Binder mutations against thiamine-monophosphate kinase

The target is thiamine-monophosphate kinase from Aeromonadales.

Target sequence: MLGEFALIKEFFSGHDKGRGITLGIGDDCALLAPDRNSELAITTDTLNEGIHFFKGEDPFYLGYKSLLVNISDLASMGARPAFFTLSLTLPDSDELFLREFSRGLFSLADKEKMALIGGNTSKGPLSITISAYGYVAKGCAMRRDLAKPGDIIYVSGNLGMGGLFVKAGYHELNLASDLFSIVHKKAQLIPSRTVFARALRRVCRCALDVSDGTVGDLRHILERSNVGAVLNLDKLPLDEIFDQVNLTALEKVELAAFGGCDYELLFTVNPKKISLLEKIAACHRVKITPIGVITKDKNLNLLFENKPYVKANRPFEHF

Starting binder: MLEMMMELYREIARELARTVERLENTPPGSAEADRLQVEIQMLEENLEEIYEIMIEEAKRRARAQ

Here is the predicted structure of the unmutated complex.
């Protein structure tokens, strides 16, 4: 389709330059020169309308977020993002959507120096698939299987904003229009942690990103590292905007603990390296919060105010 | 803040210098040489990144004037 090619060329051209790319977009394949001293970190995520984002979502936010979720995986490994491919399915050749989507996408990709090296556009229900690639020096990746008893559990930034946005979007909580706009933007335009994560490698060998919820994602570390933990739910960091939200303190903590789509780093650090960690975080202007400790005992013990956690809501839950 | 950033930069720079010196005294192509090359790459990345942060801090101070 001539119009489709013109739109794709207009909005996606000129972003295929970068380290190790010997042939970008314009042929059947891109060509890459491998980096002998690095491992290639690879991740893929699909975002489907009505499943992963609300119908009618802002295309700028979709462009940004579709890449950000992949960048978060690369950050958790301590990788430097390098390039990506985009598979975009649209119901219609919507020029405004493509303009705003590409503007959001490249606002992040250019900042991260990521090249778009391939992909396609198809007709169908709105769906966005990105495969993202980064480099990490051989043997230097942060991994989910390296936590040790006595390590302190940290999280970057704040938690619970993704869950709050979803709760408000399903109208399970009413937010004033201006407050909802702030929550919406914070839940979609999440800061990248790639630079902080690469510096974090100096003190940390074990990390992942928070995507499915802090507690659930911590279990992945515990299972892969064959350890347990004590997690202090009352220590989970909340954005100050939660002070304006009509939820109980325990309900707010439950959004931080079990809500998804935060895309902060969850990581473990040897206590002897905490002084250097704090300096790194301060220099990078990244908030970090100690939330628990890794234990030899292979159980996950959730505490609230130093007592076993008791669920605030009992009967049923919508998400 | 800028002083802390400069201190961190100097720490990394000193570690890089020591690592380069060790590489110079290590047989080329050995496993240890390969490990040192990787460590140098990591330290160089960290230096570049903290330097960029320092530049952004300097720009923020200039705008506050």
């Amino acid at each position: 389709m001539l119009g489709e090619f013109a739109l794709i060329k207009e909005f996606f051209s000129g972003h295929d330059k970068g380290r190790g790319i010997t042939l970008g977009i314009g042929d059947d394949c891109a060509l890459l020169a491998p980096d002998r001293n690095s491992e290639l970190a690879i991740t893929t995520d699909t975002l489907n309308e009505g499943i992963h984002f609300f119908k009618g979502e802002d295309p700028f936010y979709l462009g940004y977020k579709s890449l950000l979720v992949n960048i978060s995986d690369l950050a958790s490994m301590g990788a430097r993002p390098a390039f990506f491919t985009l598979s975009l399915t649209l119901p219609d050749s919507d020029e405004l959507f493509l303009r705003e989507f590409s503007r959001g996408l490249f606002s992040l990709a250019d900042k991260e120096k990521m090249a778009l090296i391939g992909g396609n556009t198809s007709k169908g229900p709105l769906s966005i698939t990105i495969s993202a690639y980064g480099y990490v020096a051989k043997g230097c990746a942060m991994r989910r299987d390296l936590a040790k008893p006595g390590d302190i559990i940290y999280v970057s930034g704040n938690l619970g904003m993704g869950g709050l946005f979803v709760k408000a979007g399903y109208h399970e909580l009413n937010l004033a229009s201006d407050l909802f706009s702030i929550v919406h933007k914070k839940a979609q335009l999440i800061p990248s942690r790639t630079v902080f994560a690469r510096a974090l490698r100096r003190v940390c060998r074990c990390a992942l990103d928070v995507s499915d919820g802090t507690v659930g994602d911590l279990r992945h570390i515990l299972e892969r590292s064959n350890v347990g933990a004590v997690l202090n739910l009352d220590k989970l960091p909340l954005d100050e905007i939660f002070d304006q939200v009509n939820l109980t303190a325990l309900e707010k903590v439950e959004l931080a603990a079990f809500g998804g789509c935060d895309y902060e780093l969850l990581f473990t650090v040897n206590p002897k390296k905490i002084s250097l960690l704090e300096k790194i975080a301060a220099c990078h202007r990244v908030k970090i919060t100690p939330i628990g400790v890794i234990t030899k005992d292979k159980n996950l013990n959730l505490l609230f105010e130093n007592k076993p956690y008791v669920k605030a809501n009992r009967p049923f839950e919508h998400f | 803040m800028l002083e802390m950033m400069m201190e961190l930069y100097r720490e990394i720079a000193r570690e890089l210098a020591r690592t380069v010196e060790r590489l110079e005294n290590t047989p080329p192509g050995s496993a240890e040489a390969d490990r040192l090359q990787v460590e140098i790459q990591m330290l160089e990345e960290n230096l570049e990144e903290i330097y960029e942060i320092m530049i952004e801090e300097a720009k923020r101070r200039a705008r506050a004037q």

All structures and binding effects here are computed, and only experiments could confirm them.

1. In our computational screen, phenylalanine in place of the binder's Ile53 is predicted to weaken binding greatly. Ile53, on the second helix, rests against target His284. The mutant cannot be placed reliably on the target, perhaps because the ring is too bulky for this spot. The starting design remains the parent.

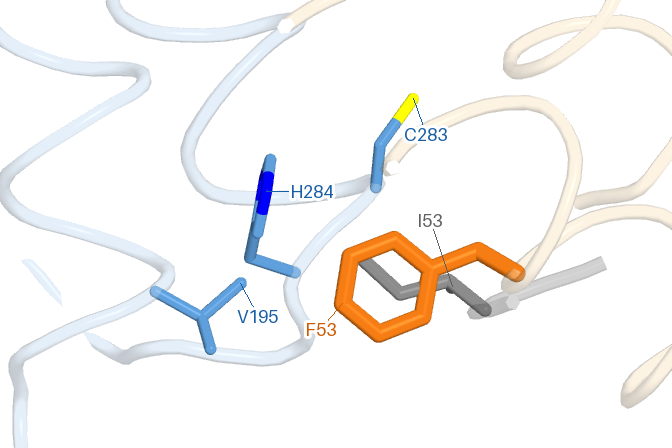
Phenylalanine (orange) in place of the binder's Ile53 (gray), with target Val195, Cys283 and His284 (blue). These views use one predicted model apiece and draw its polar contacts as dashes; a bond that most other predictions lack is treated as absent in the text.

2. The sequence containing aspartate in place of Glu45 is predicted to bind more loosely than the parent. This second-helix glutamate forms salt bridges with target Arg80 and Arg201. Aspartate keeps the charge but is one carbon shorter and may fall short of them, though the modelled complex is too uncertain to tell. The parent stays.

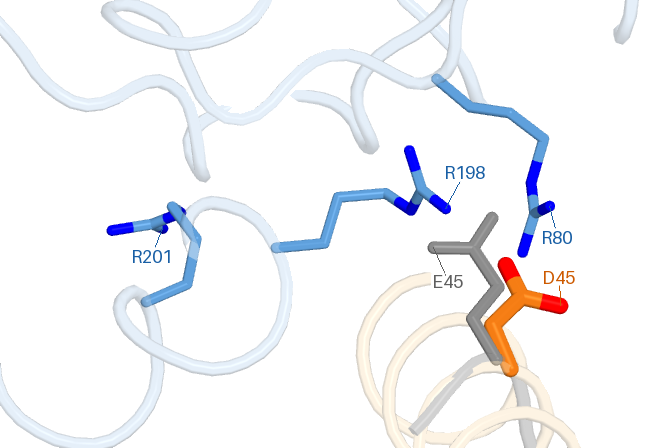
Aspartate in place of Glu45, with target Arg80, Arg198 and Arg201.

3. With glutamate in place of Asp34, predicted affinity holds about steady. Neither side chain makes lasting contact with the target from this second-helix position. Elsewhere, binder Glu49 loses its contact with target Val195, at little apparent cost. The mutation is dropped.

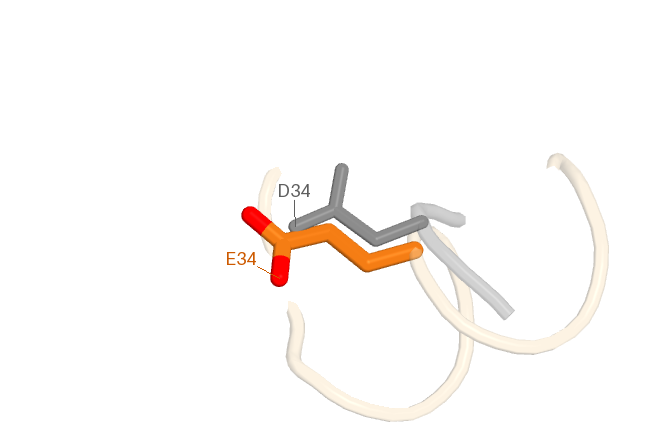
Glutamate in place of Asp34, with no target residue near enough to draw.

4. Alanine in place of Lys59 is predicted to leave binding essentially unchanged. Neither residue engages the target from this position late in the second helix. Binder Asn46 loses its hydrogen bond to the backbone of target Arg198 without an evident penalty. The parent keeps Lys59.

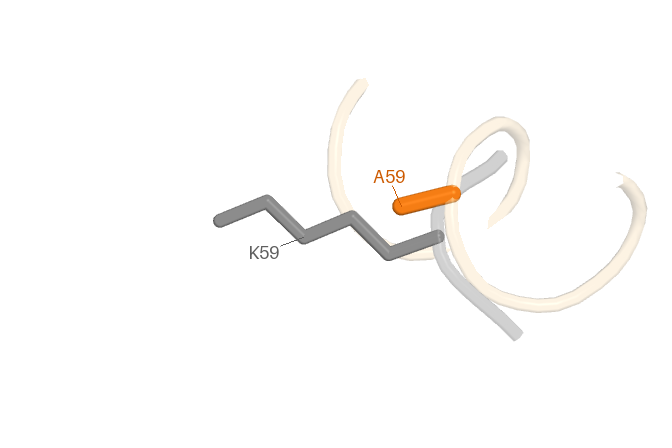
Alanine in place of Lys59, too far from the target for any of its residues to appear.

5. The sequence containing glutamine in place of Arg60 is expected to bind about as tightly as the parent. Binder Arg60 puts a positive charge beside target Arg285, whereas neutral glutamine hydrogen-bonds to it. The friendlier pairing brings no clear benefit and is not kept.

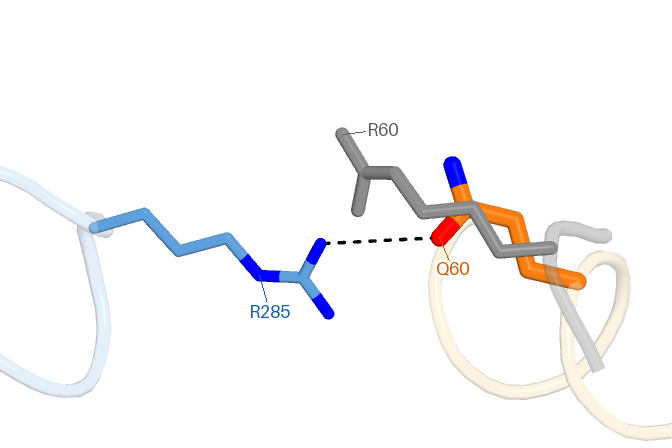
Glutamine in place of Arg60, with target Arg285.

6. With tyrosine in place of Met4 and tryptophan in place of Val38, computed affinity barely moves. On the first helix, position 4 keeps target Lys279 and trades Cys283 for Ala282. On the second, position 38 keeps target Lys138 but loses Ala137, which binder Gln41 now touches. The rings seem mainly to reshuffle contacts, and neither is carried forward.

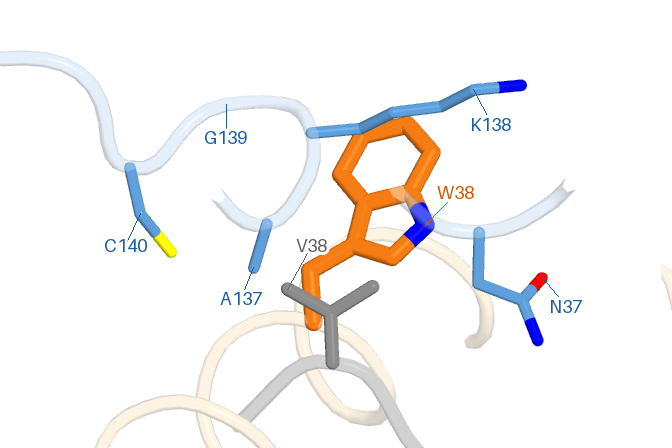
Tryptophan in place of Val38, with target Asn37, Ala137, Lys138, Gly139 and Cys140.

7. In our screen, aspartate in place of Glu49 is predicted to strengthen binding greatly. This second-helix position still touches target Val195 and forms a salt bridge with Arg198, but no longer packs against that arginine. Binder Glu45 takes over the packing, and binder Glu52 gains a salt bridge with target Lys113. The shorter acid may let its neighbours settle more favorably. This variant becomes the parent.

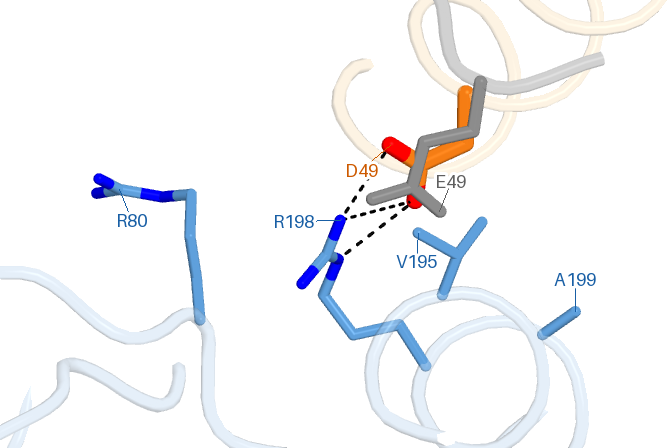
Aspartate in place of Glu49, with target Arg80, Val195, Arg198 and Ala199.

8. The sequence containing leucine in place of Gln41 is predicted to bind with much the same tightness. On the second helix, glutamine's hydrogen bond to target Ser38 gives way to leucine's packing against target Asn37 and Ala137. Loss and gain may roughly cancel, and the parent is unchanged.

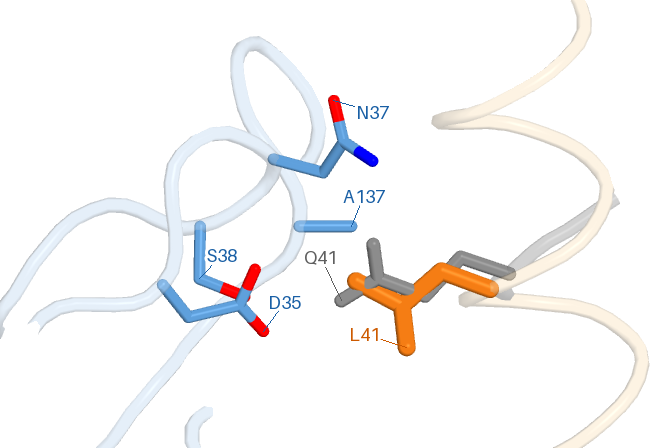
Leucine in place of Gln41, with target Asp35, Asn37, Ser38 and Ala137.

9. With glycine in place of Val38, predicted affinity goes up. Valine lies against target Ala137 and Lys138, while glycine only grazes these and Cys140. Binder Met1 and Gln41 gain contacts with target Ala282 and Ala137, respectively, but binder Glu45 loses its bridge to target Arg80 and its packing against Arg198. Removing the side chain may ease the binder's fit, although these mixed changes do not clearly explain the gain. Gly38 joins Asp49 in the parent.

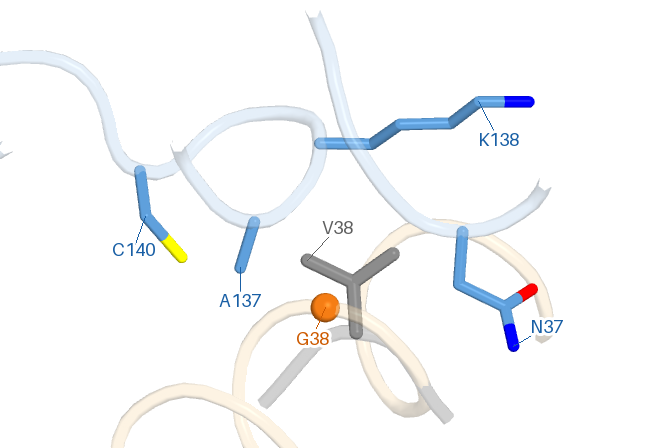
Glycine in place of Val38, with target Asn37, Ala137, Lys138 and Cys140.

10. Alanine in place of Asp49 is predicted to weaken binding sharply. The salt bridge with target Arg198 disappears and contact with Val195 becomes faint. A new contact between binder Leu43 and target Arg202 does not compensate. Together with step 7, this suggests that the position needs negative charge as well as shortness. Asp49 stays.

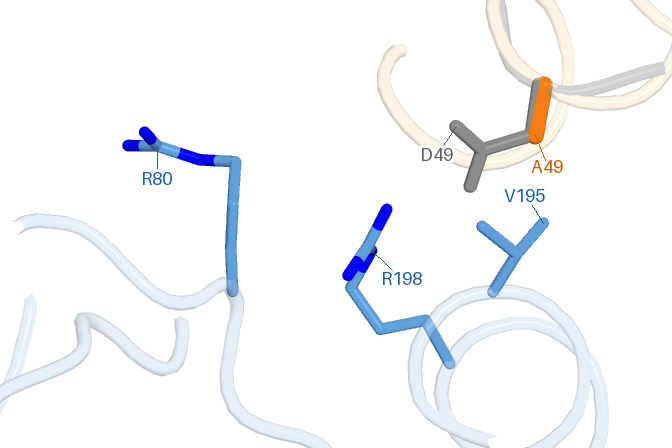
Alanine in place of Asp49, with target Arg80, Val195 and Arg198.

11. The sequence containing aspartate in place of Arg60 is modelled as binding about as tightly as the parent. Reversing the charge turns a like-charge pairing with target Arg285 into a salt bridge. As in step 5, better local chemistry counts for little, possibly because water screens charges near the helix end. The parent keeps Arg60.

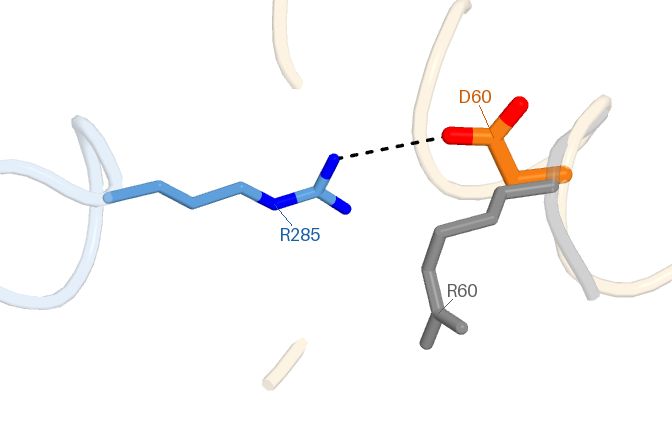
Aspartate in place of Arg60, with target Arg285.

12. With glutamine in place of Met5 and leucine in place of Gln41, computed affinity rises. On the first helix, Gln5 keeps methionine's contact with target Cys283 and adds a hydrogen bond to its backbone. Leu41 gives up the bond to target Ser38, keeps Ala137 and gains Asn37. Leucine alone made little difference in step 8, but that parent still had Val38, so neither mutation can take sole credit. Both enter the parent.

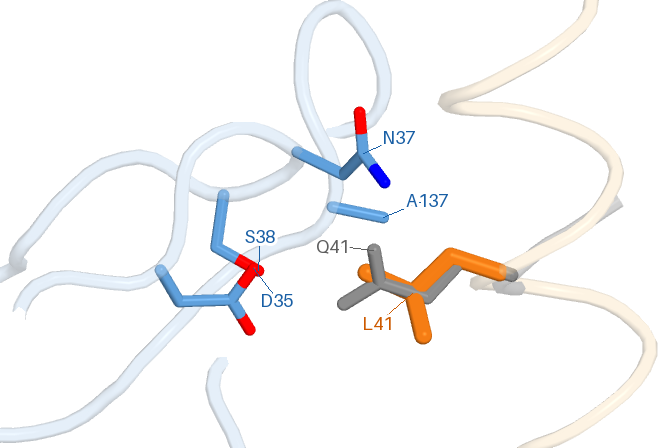
Leucine in place of Gln41, shown with target Asp35, Asn37, Ser38 and Ala137.

13. In our screen, glutamate in place of Met42 is predicted to weaken binding greatly. This second-helix methionine nestles against target Cys140 and Arg201. Glutamate keeps both contacts, forms a salt bridge with Arg201, and touches target Ala137 while hydrogen-bonding to its backbone. Binder Leu41 loses target Asn37. The contacts alone do not explain so large a drop, but stripping water from a charged group may cost more than the new bonds repay. Met42 stays.

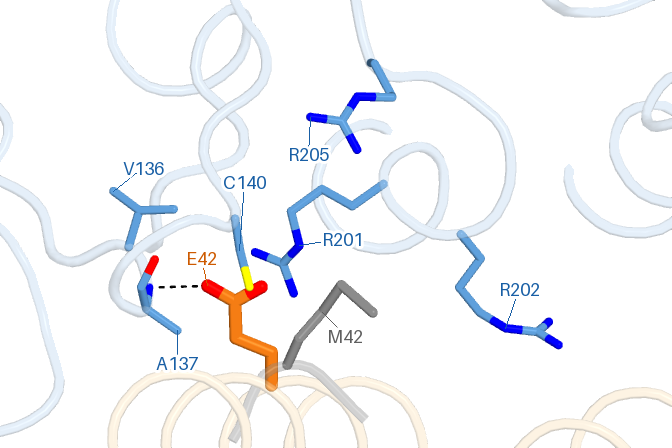
Glutamate in place of Met42, with target Val136, Ala137, Cys140, Arg201, Arg202 and Arg205.

14. The sequence containing lysine in place of Glu11 is predicted to bind more loosely. In the parent, this first-helix glutamate forms a salt bridge with target Arg202. Lysine instead leans against target Leu276, probably a poor exchange that also brings positive charge to a basic surface. The mutation is dropped.

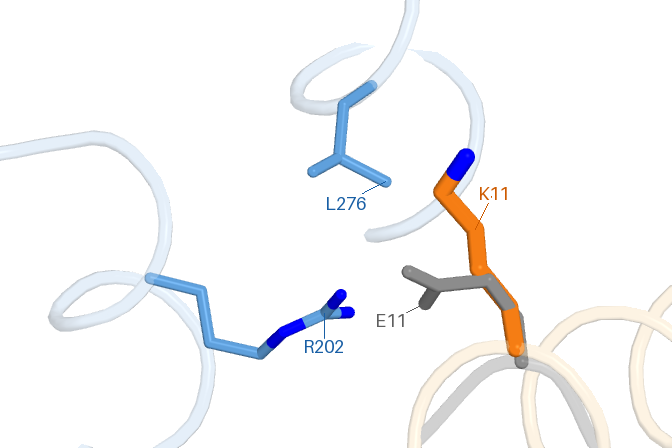
Lysine in place of Glu11, with target Arg202 and Leu276.

The best design overall comes from step 12. It carries Gln5, Gly38, Leu41 and Asp49, has a confidently modelled interface, and is predicted to bind far better than the start.

Final binder: MLEMQMELYREIARELARTVERLENTPPGSAEADRLQGEILMLEENLEDIYEIMIEEAKRRARAQ

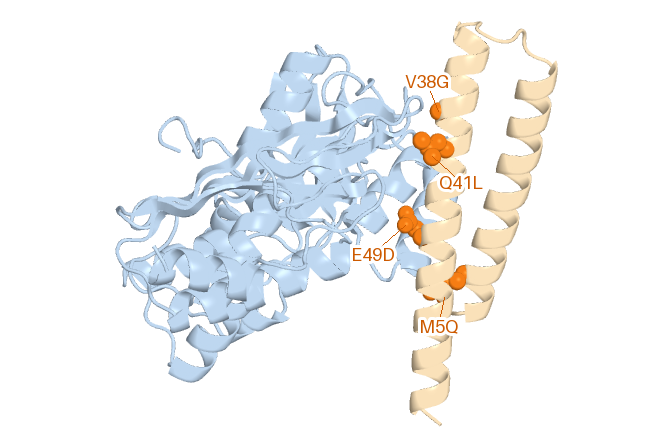
The final complex, with the target pale blue, the binder pale orange and the side chains that differ from the start as orange spheres.

The predictions favor a binder that meets this target's basic surface with acids of suitable length. These are glutamate at 45 for target Arg80 and Arg201, aspartate at 49 for Arg198, and glutamate at 11 for Arg202. Binder Glu15, Glu52 and Glu57 form further salt bridges, though no step mutates them.

Among uncharged residues, the predictions favor methionine at 42 against target Cys140 and Arg201, isoleucine at 53 against target His284, glycine at 38, and glutamine at 5 together with leucine at 41. Binder positions 34, 59 and 60 appear indifferent to the mutations tried. The models argue against phenylalanine at 53, shortening the acid at 45, removing the charge at 49, reversing it at 11, or placing glutamate at 42, even though a target arginine is within reach.